The target is the regulatory protein RecX from Selenomonadaceae.

Target sequence: MSDAHDTGVKRSRKSADKTALMTAVDYLARQAHSEQKLREKLTRKGFPEEEIEAAITRLIERHYLDDTDLCTQQFMYLYNESRYSVRQICAKLMQRGFDHNLVWSVVPEDTYERETAAAERVLAMKFKPTDNYQKMMANLYQKGFSVDVSHAAVRNFTEDAED

Starting minibinder: MSREELIASYQRAMRELLEEAPIFPSEAIFIRFARRLARAVEALGGDASEFKRRVRERLAALPPSPGRQRRLDRL

Modelled complex:
Amino acid sequence: MSDAHDTGVKRSRKSADKTALMTAVDYLARQAHSEQKLREKLTRKGFPEEEIEAAITRLIERHYLDDTDLCTQQFMYLYNESRYSVRQICAKLMQRGFDHNLVWSVVPEDTYERETAAAERVLAMKFKPTDNYQKMMANLYQKGFSVDVSHAAVRNFTEDAED
Amino acid sequence: MSREELIASYQRAMRELLEEAPIFPSEAIFIRFARRLARAVEALGGDASEFKRRVRERLAALPPSPGRQRRLDRL
Repeated sequence: MSDAHDTGVKRSRKSADKTALMTAVDYLARQAHSEQKLREKLTRKGFPEEEIEAAITRLIERHYLDDTDLCTQQFMYLYNESRYSVRQICAKLMQRGFDHNLVWSVVPEDTYERETAAAERVLAMKFKPTDNYQKMMANLYQKGFSVDVSHAAVRNFTEDAED
Repeated sequence: MSREELIASYQRAMRELLEEAPIFPSEAIFIRFARRLARAVEALGGDASEFKRRVRERLAALPPSPGRQRRLDRL
């Protein structure tokens, strides 16, 4: 750290006289964060762990931070608006800092119909119905679709061509 | 948590926001968090009108700032 860090030389309003709580509020005002991502940002700013955890606790109590709500909203967006498999969606949410158990808890009990439709959309973008069955299966596997969903999607995709 | 318990939890957060406003880095951010709490209570069927009134009164006592009325209109 530069020797001139105190008194007037390189101060910024973000680093001077701010608590972890105030800094966290600034982050949350700019975009939504998981608890884990917010904790990581506050750690990088150099706040003590004790102060960080107190800030996180306070933000949860005040409803400024709510991993369950945020994870559910982000899951439902991807689930409704993308063709990612559920496995891919969950991996993306864990990369955003949500706890593994939480991520899987927001997944609907029965995803078969949605997953089959998403897999069919993936096939329609990459294949012709007359293409090799095993290549279609391998592609869906790499994209995280289950074997049962993949078989149904490939069968549906190729049967439409036979009509 | 029951719907009534959740509303009460949000109402405590509203009171705390009015009491601890210095943690917000700007007036715009204060209003944004106030709006979020009000919307959450309203979505649960609760009443946020007194809270909104207190937010407006608090800011009316402060020097004018750019964009205040636009932000308060969305409260």

No experiments stand behind the structures and binding outcomes below; all are computed predictions.

A13D is predicted to leave the binder's hold looser than that of the parent sequence, meaning the best design so far. Binder A13, in helix 1, rests against target R62, whereas the mutant has no reliable placement. Aspartate may be too costly to desolvate here, even beside an arginine.

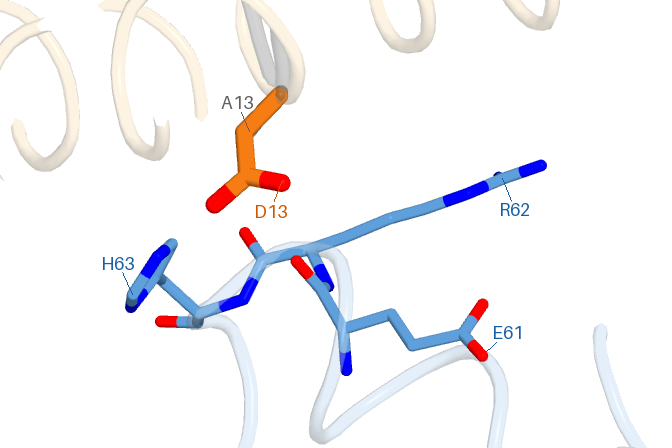
A13D overlaid on the parent pose near target E61, R62 and H63, with the old side chain gray, the new one orange and target residues blue. Only one of the repeated predictions is pictured each time, with dashes for its possible hydrogen bonds; the text counts only contacts that most of the models share.

In terms of predicted binding, F33D with R36L makes the binder inferior to the parent sequence. In helix 2, F33 covers target V25, L28, A29 and Y64, and R36 also meets Y64. The mutant docks uncertainly, plausibly because a charge now faces a hydrophobic patch, although either change could contribute.

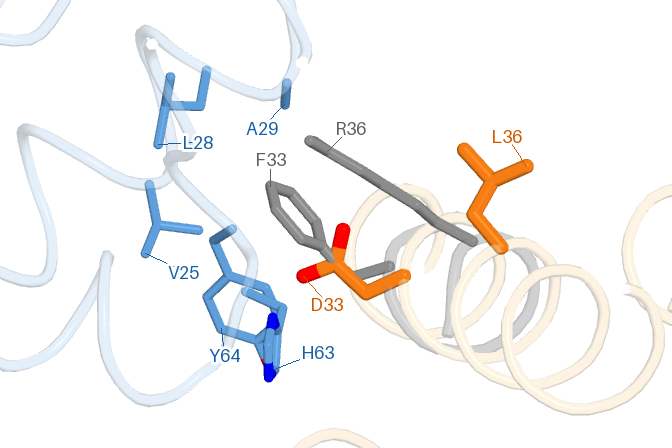
F33D and R36L on the parent pose near target V25, L28, A29 and Y64.

Where I29T is made, computed affinity climbs sharply. In helix 2, isoleucine touches target A29; threonine instead lies against V25 and D26 and hydrogen-bonds to D26. The binder shifts, trading several helix 1 contacts at target R62 and H63 for contacts between its L6 and target D69, T72 and Q73. The hydroxyl may help select this pose. I29T is carried forward.

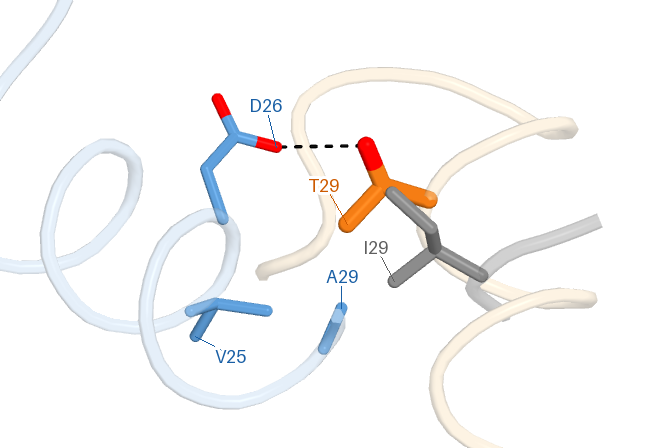
I29T beside target V25, D26 and A29.

After I23Y and F24Y, the binder is expected to hold on much more loosely than the parent sequence does. Both original loop residues contact target V25 and Y64, and I23 also reaches L21. No dependable pose emerges, suggesting that this patch cannot accommodate the pair's added bulk and hydroxyls.

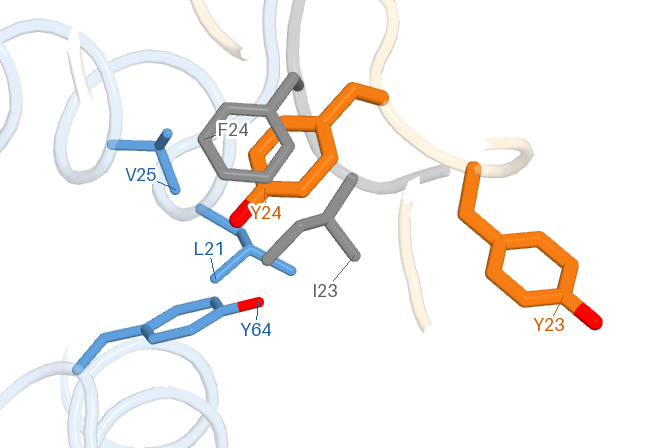
I23Y and F24Y on the parent pose near target L21, V25 and Y64.

Carrying S9H and F24W, the mutant is modelled as a far weaker binder than the parent sequence. In helix 1, histidine retains serine's hydrogen bond to target D69 and adds contacts with H63 and D66. In the loop, tryptophan still meets target V25 and Y64. These contacts do not explain the decline.

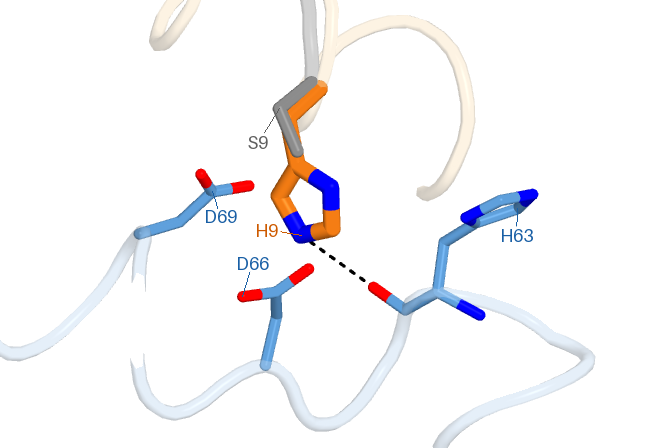
S9H beside target H63, D66 and D69.

R15S with T29I leaves the predicted hold much looser. Binder position 15, in helix 1, makes no lasting target contact with either side chain. Restoring isoleucine removes the hydrogen bond to target D26, and helix 1 returns to its starting contacts, making T29I the likelier cause.

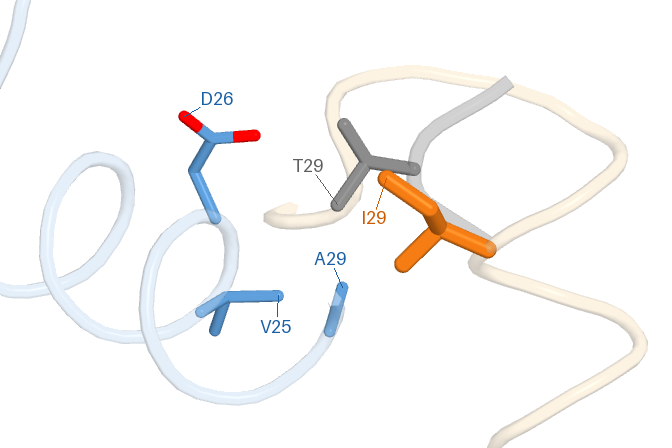
T29I beside target V25, D26 and A29.

For modelled binding, E16W makes the mutant far inferior to the parent sequence. Binder E16, in helix 1, lies against target R62 and Y64 and forms a salt bridge with R62. The mutant cannot be placed with confidence, perhaps because an indole is too large for this site.

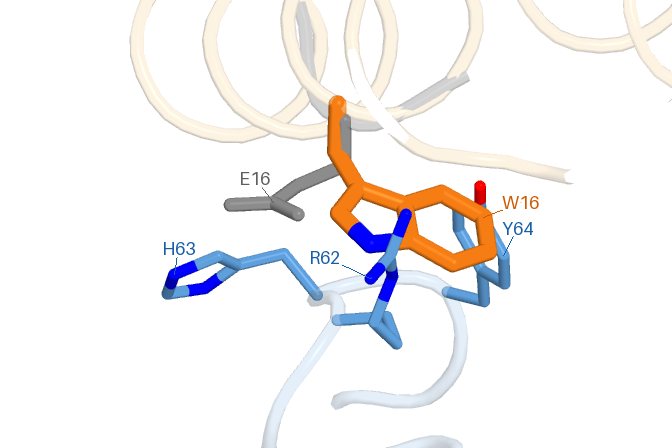
E16W on the parent pose near target R62, H63 and Y64.

With L6R, predicted affinity falls steeply. Leucine sets helix 1 against target D69, T72 and Q73, whereas arginine finds no stable partner. The pose shifts, and binder S9 and Y10 lose their hydrogen bonds to target D69 and Q73. Compact nonpolar packing seems more useful here than a charge complementary to D69.

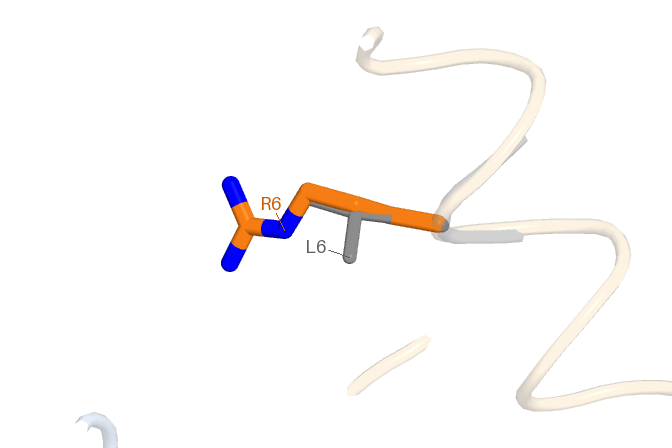
L6R, with the parent binder overlaid on the mutant pose.

After E16D and R36K, the modelled binder grips far more loosely than the parent sequence. The shorter aspartate loses the salt bridge to target R62. Lysine only grazes target H63 and Y64, whereas arginine hydrogen-bonds to the L28 backbone and contacts Q31 and A32. Reduced reach at either position could underlie the accompanying change of pose.

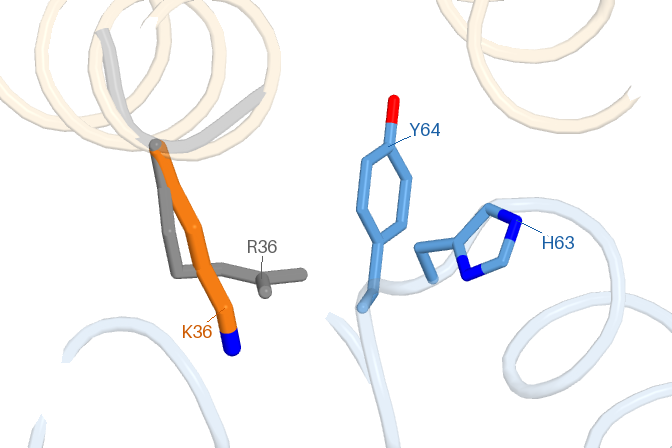
R36K near target H63 and Y64, with the parent binder overlaid on the mutant pose.

Carrying E20D and A21R, the mutant is predicted to be a stronger binder than the parent sequence. In the loop, E20 merely touches target R62, while D20 forms salt bridges with R58 and R62. Position 21 has no persistent contact before or after. A better placed carboxylate may explain the gain, though neither change is tested alone. Both are carried forward.

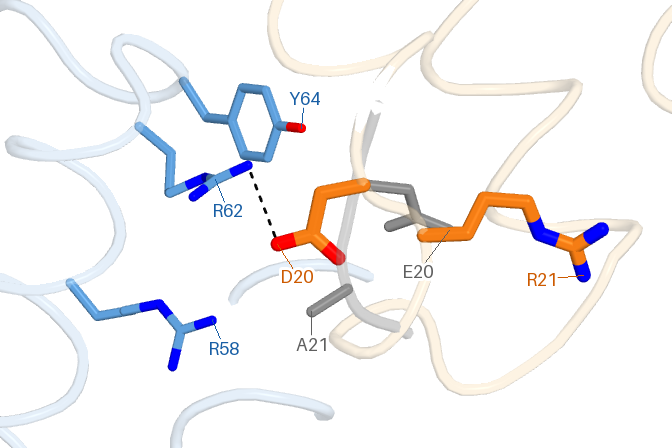
E20D and A21R with target R58, R62 and Y64.

A13I with P25A leaves the computed hold much looser than that of the new parent sequence. Isoleucine keeps alanine's contact with target H63 and adds Y64, while binder E16 and F24 stop packing against that tyrosine. In the loop, proline's fit against target K18, M22 and V25 gives way to glancing contacts. Crowding and lost packing may both contribute.

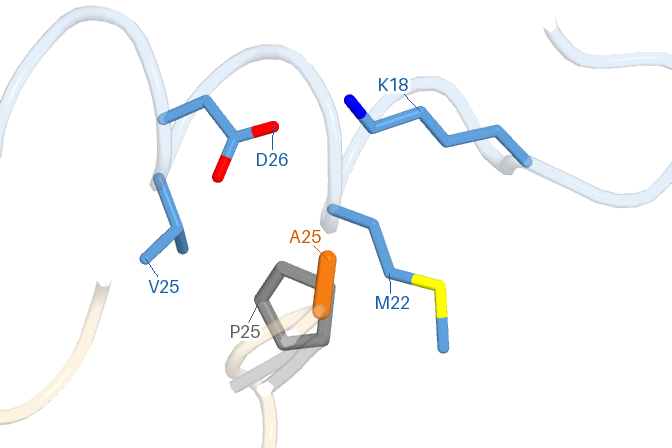
P25A with target K18, M22, V25 and D26.

In terms of expected binding, L6Y with L17F is inferior to the parent sequence. Within helix 1, Y6 loses leucine's contacts with target D69 and Q73, and F17 still touches target Y64 but lacks the backbone hydrogen bond to it. The pose shifts much as with L6R, suggesting that position 6 helps orient the helix.

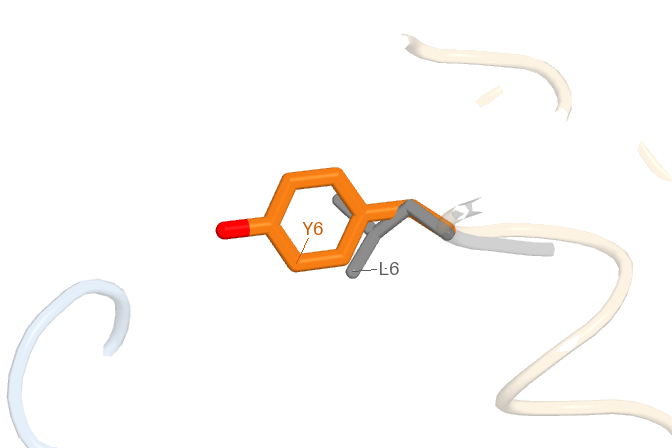
L6Y, with the parent binder overlaid on the mutant pose.

Where L17A and T29I are made, predicted affinity is roughly preserved. Binder A17 keeps both the packing and the backbone hydrogen bond with target Y64, while I29 touches target D26 without hydrogen-bonding. Threonine's advantage therefore appears to depend on the surrounding sequence. Neither change is retained.

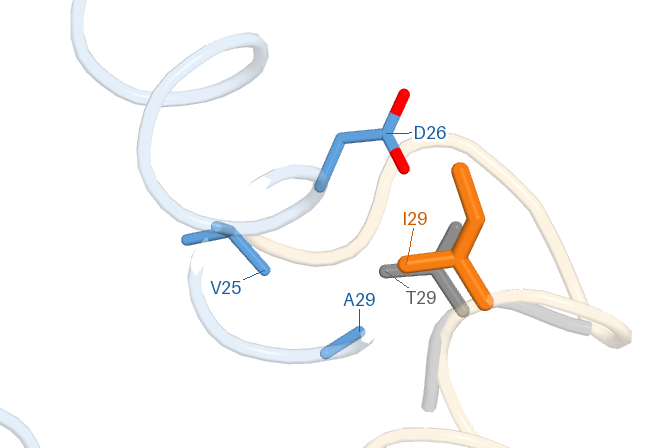
T29I near target V25, D26 and A29.

After E16G and R36Y, the binder is expected to hold on more loosely than the parent sequence does. Glycine only brushes target R62 and Y64 and may also destabilize helix 1. Tyrosine keeps the contact with target A32 but loses Q31 and the hydrogen bond to the L28 backbone. Either loss could matter.

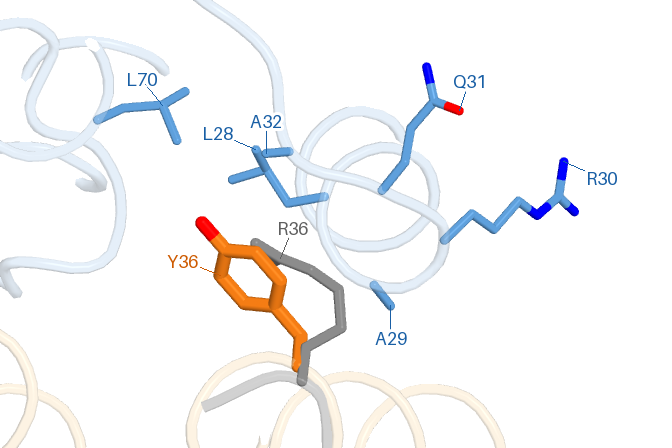
R36Y with target L28, Q31 and A32.

Carrying P25R and R74E, the mutant is computed to be a weaker binder than the parent sequence. Arginine gives up proline's contacts with target K18, M22 and V25, and binder F24 parts from target Y64. Position 74, in helix 4, has no regular target contact in either form, so the loop change is the more probable cause.

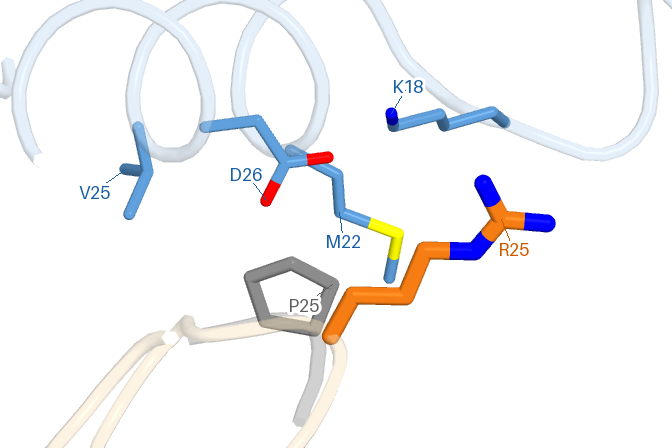
P25R with target K18, M22, V25 and D26.

R32V with F33V leaves the predicted hold far looser. In the parent sequence, R32 lies against target A29 and R30, and F33 against L28, A29 and Y64. The mutant has no well-defined binding mode. Valines may be too short to cover this surface, and their branching generally disfavors helices.

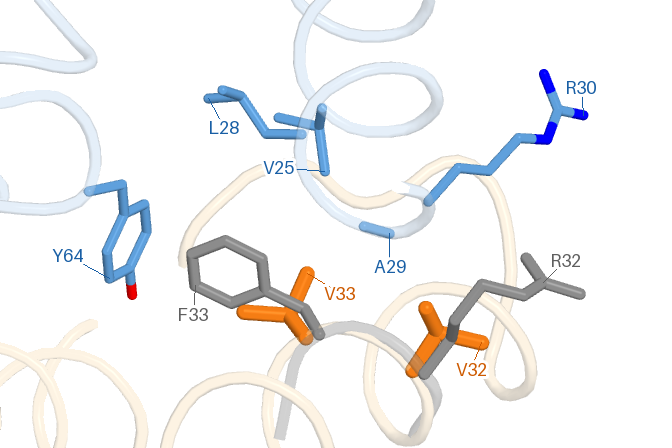
R32V and F33V on the parent pose near target L28, A29, R30 and Y64.

For computed binding, Y10T with R32Q puts the mutant on par with the parent sequence. In helix 1, threonine loses tyrosine's hydrogen bond to target Q73. Glutamine preserves contact with target A29 and R30 while removing a positive charge beside R30. These effects may be small or may cancel, and the changes are not kept.

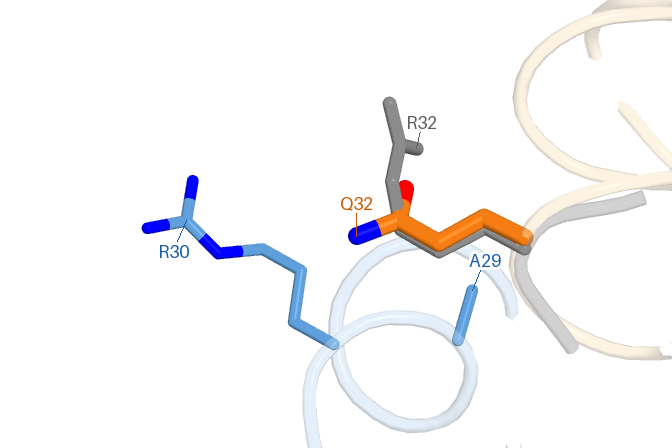
R32Q beside target A29 and R30.

With E16S, modelled affinity is about unchanged. Serine replaces the salt bridge to target R62 with a hydrogen bond to that residue's backbone and maintains the Y64 contacts. A negative charge thus seems dispensable at binder position 16. The parent sequence stays as it is.

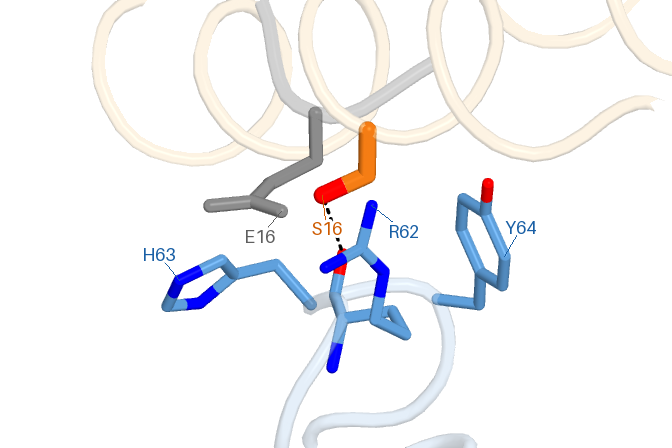
E16S beside target R62, H63 and Y64.

After E16N and P22E, the binder is predicted to hold on more tightly than the parent sequence does. N16 hydrogen-bonds to both the backbone and side chain of target R62, and binder E19 gains a salt bridge to the same arginine. Loop position 22 has no sustained contact either way. The richer polar network plausibly helps, although P22E may act indirectly. Both changes are kept.

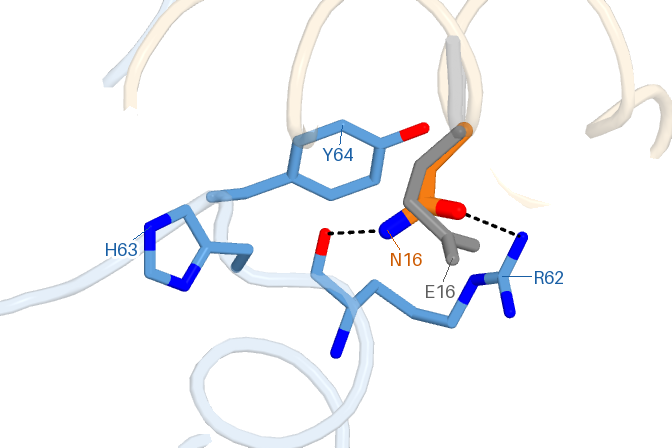
E16N beside target R62, H63 and Y64.

The best design combines E16N, E20D, A21R, P22E and I29T, and is predicted to bind far better than the starting minibinder.

Final sequence: MSREELIASYQRAMRNLLEDREIFPSEATFIRFARRLARAVEALGGDASEFKRRVRERLAALPPSPGRQRRLDRL

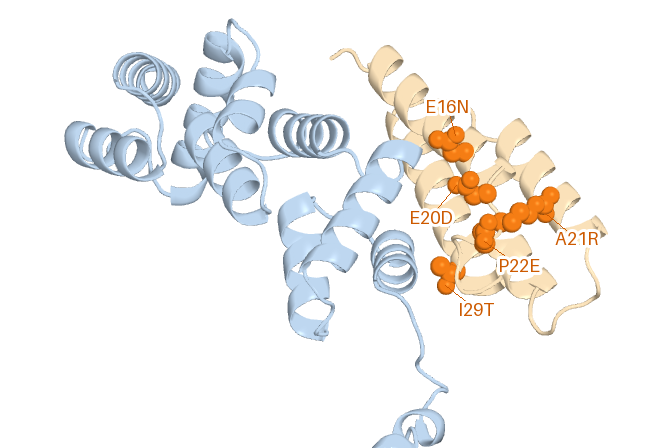
The final complex, with the target pale blue, the binder pale orange and side chains that differ from the start as orange spheres.

The predictions favor a hydrophobic center, with binder I23, F24, P25 and F33 covering target L21, M22, V25, L28, A29 and Y64. Beside it, helix 2 offers a long hydrogen-bond donor, R36, to the target L28 backbone, and a small polar side chain, T29, to target D26, although threonine's benefit depends on context. Along helix 1, the favored designs keep leucine at 6 and serine at 9 near target D69, and a small alanine at 13 against target H63. Target R62 is best matched by a modestly sized polar residue at binder position 16, such as asparagine, with carboxylates at 19 and 20.

Single changes argue against arginine at binder position 6, aspartate at 13 and tryptophan at 16. Paired changes suggest, less directly, avoiding larger side chains at 6, 9, 13, 23 and 24, and leaving P25, F33 and R36 in place.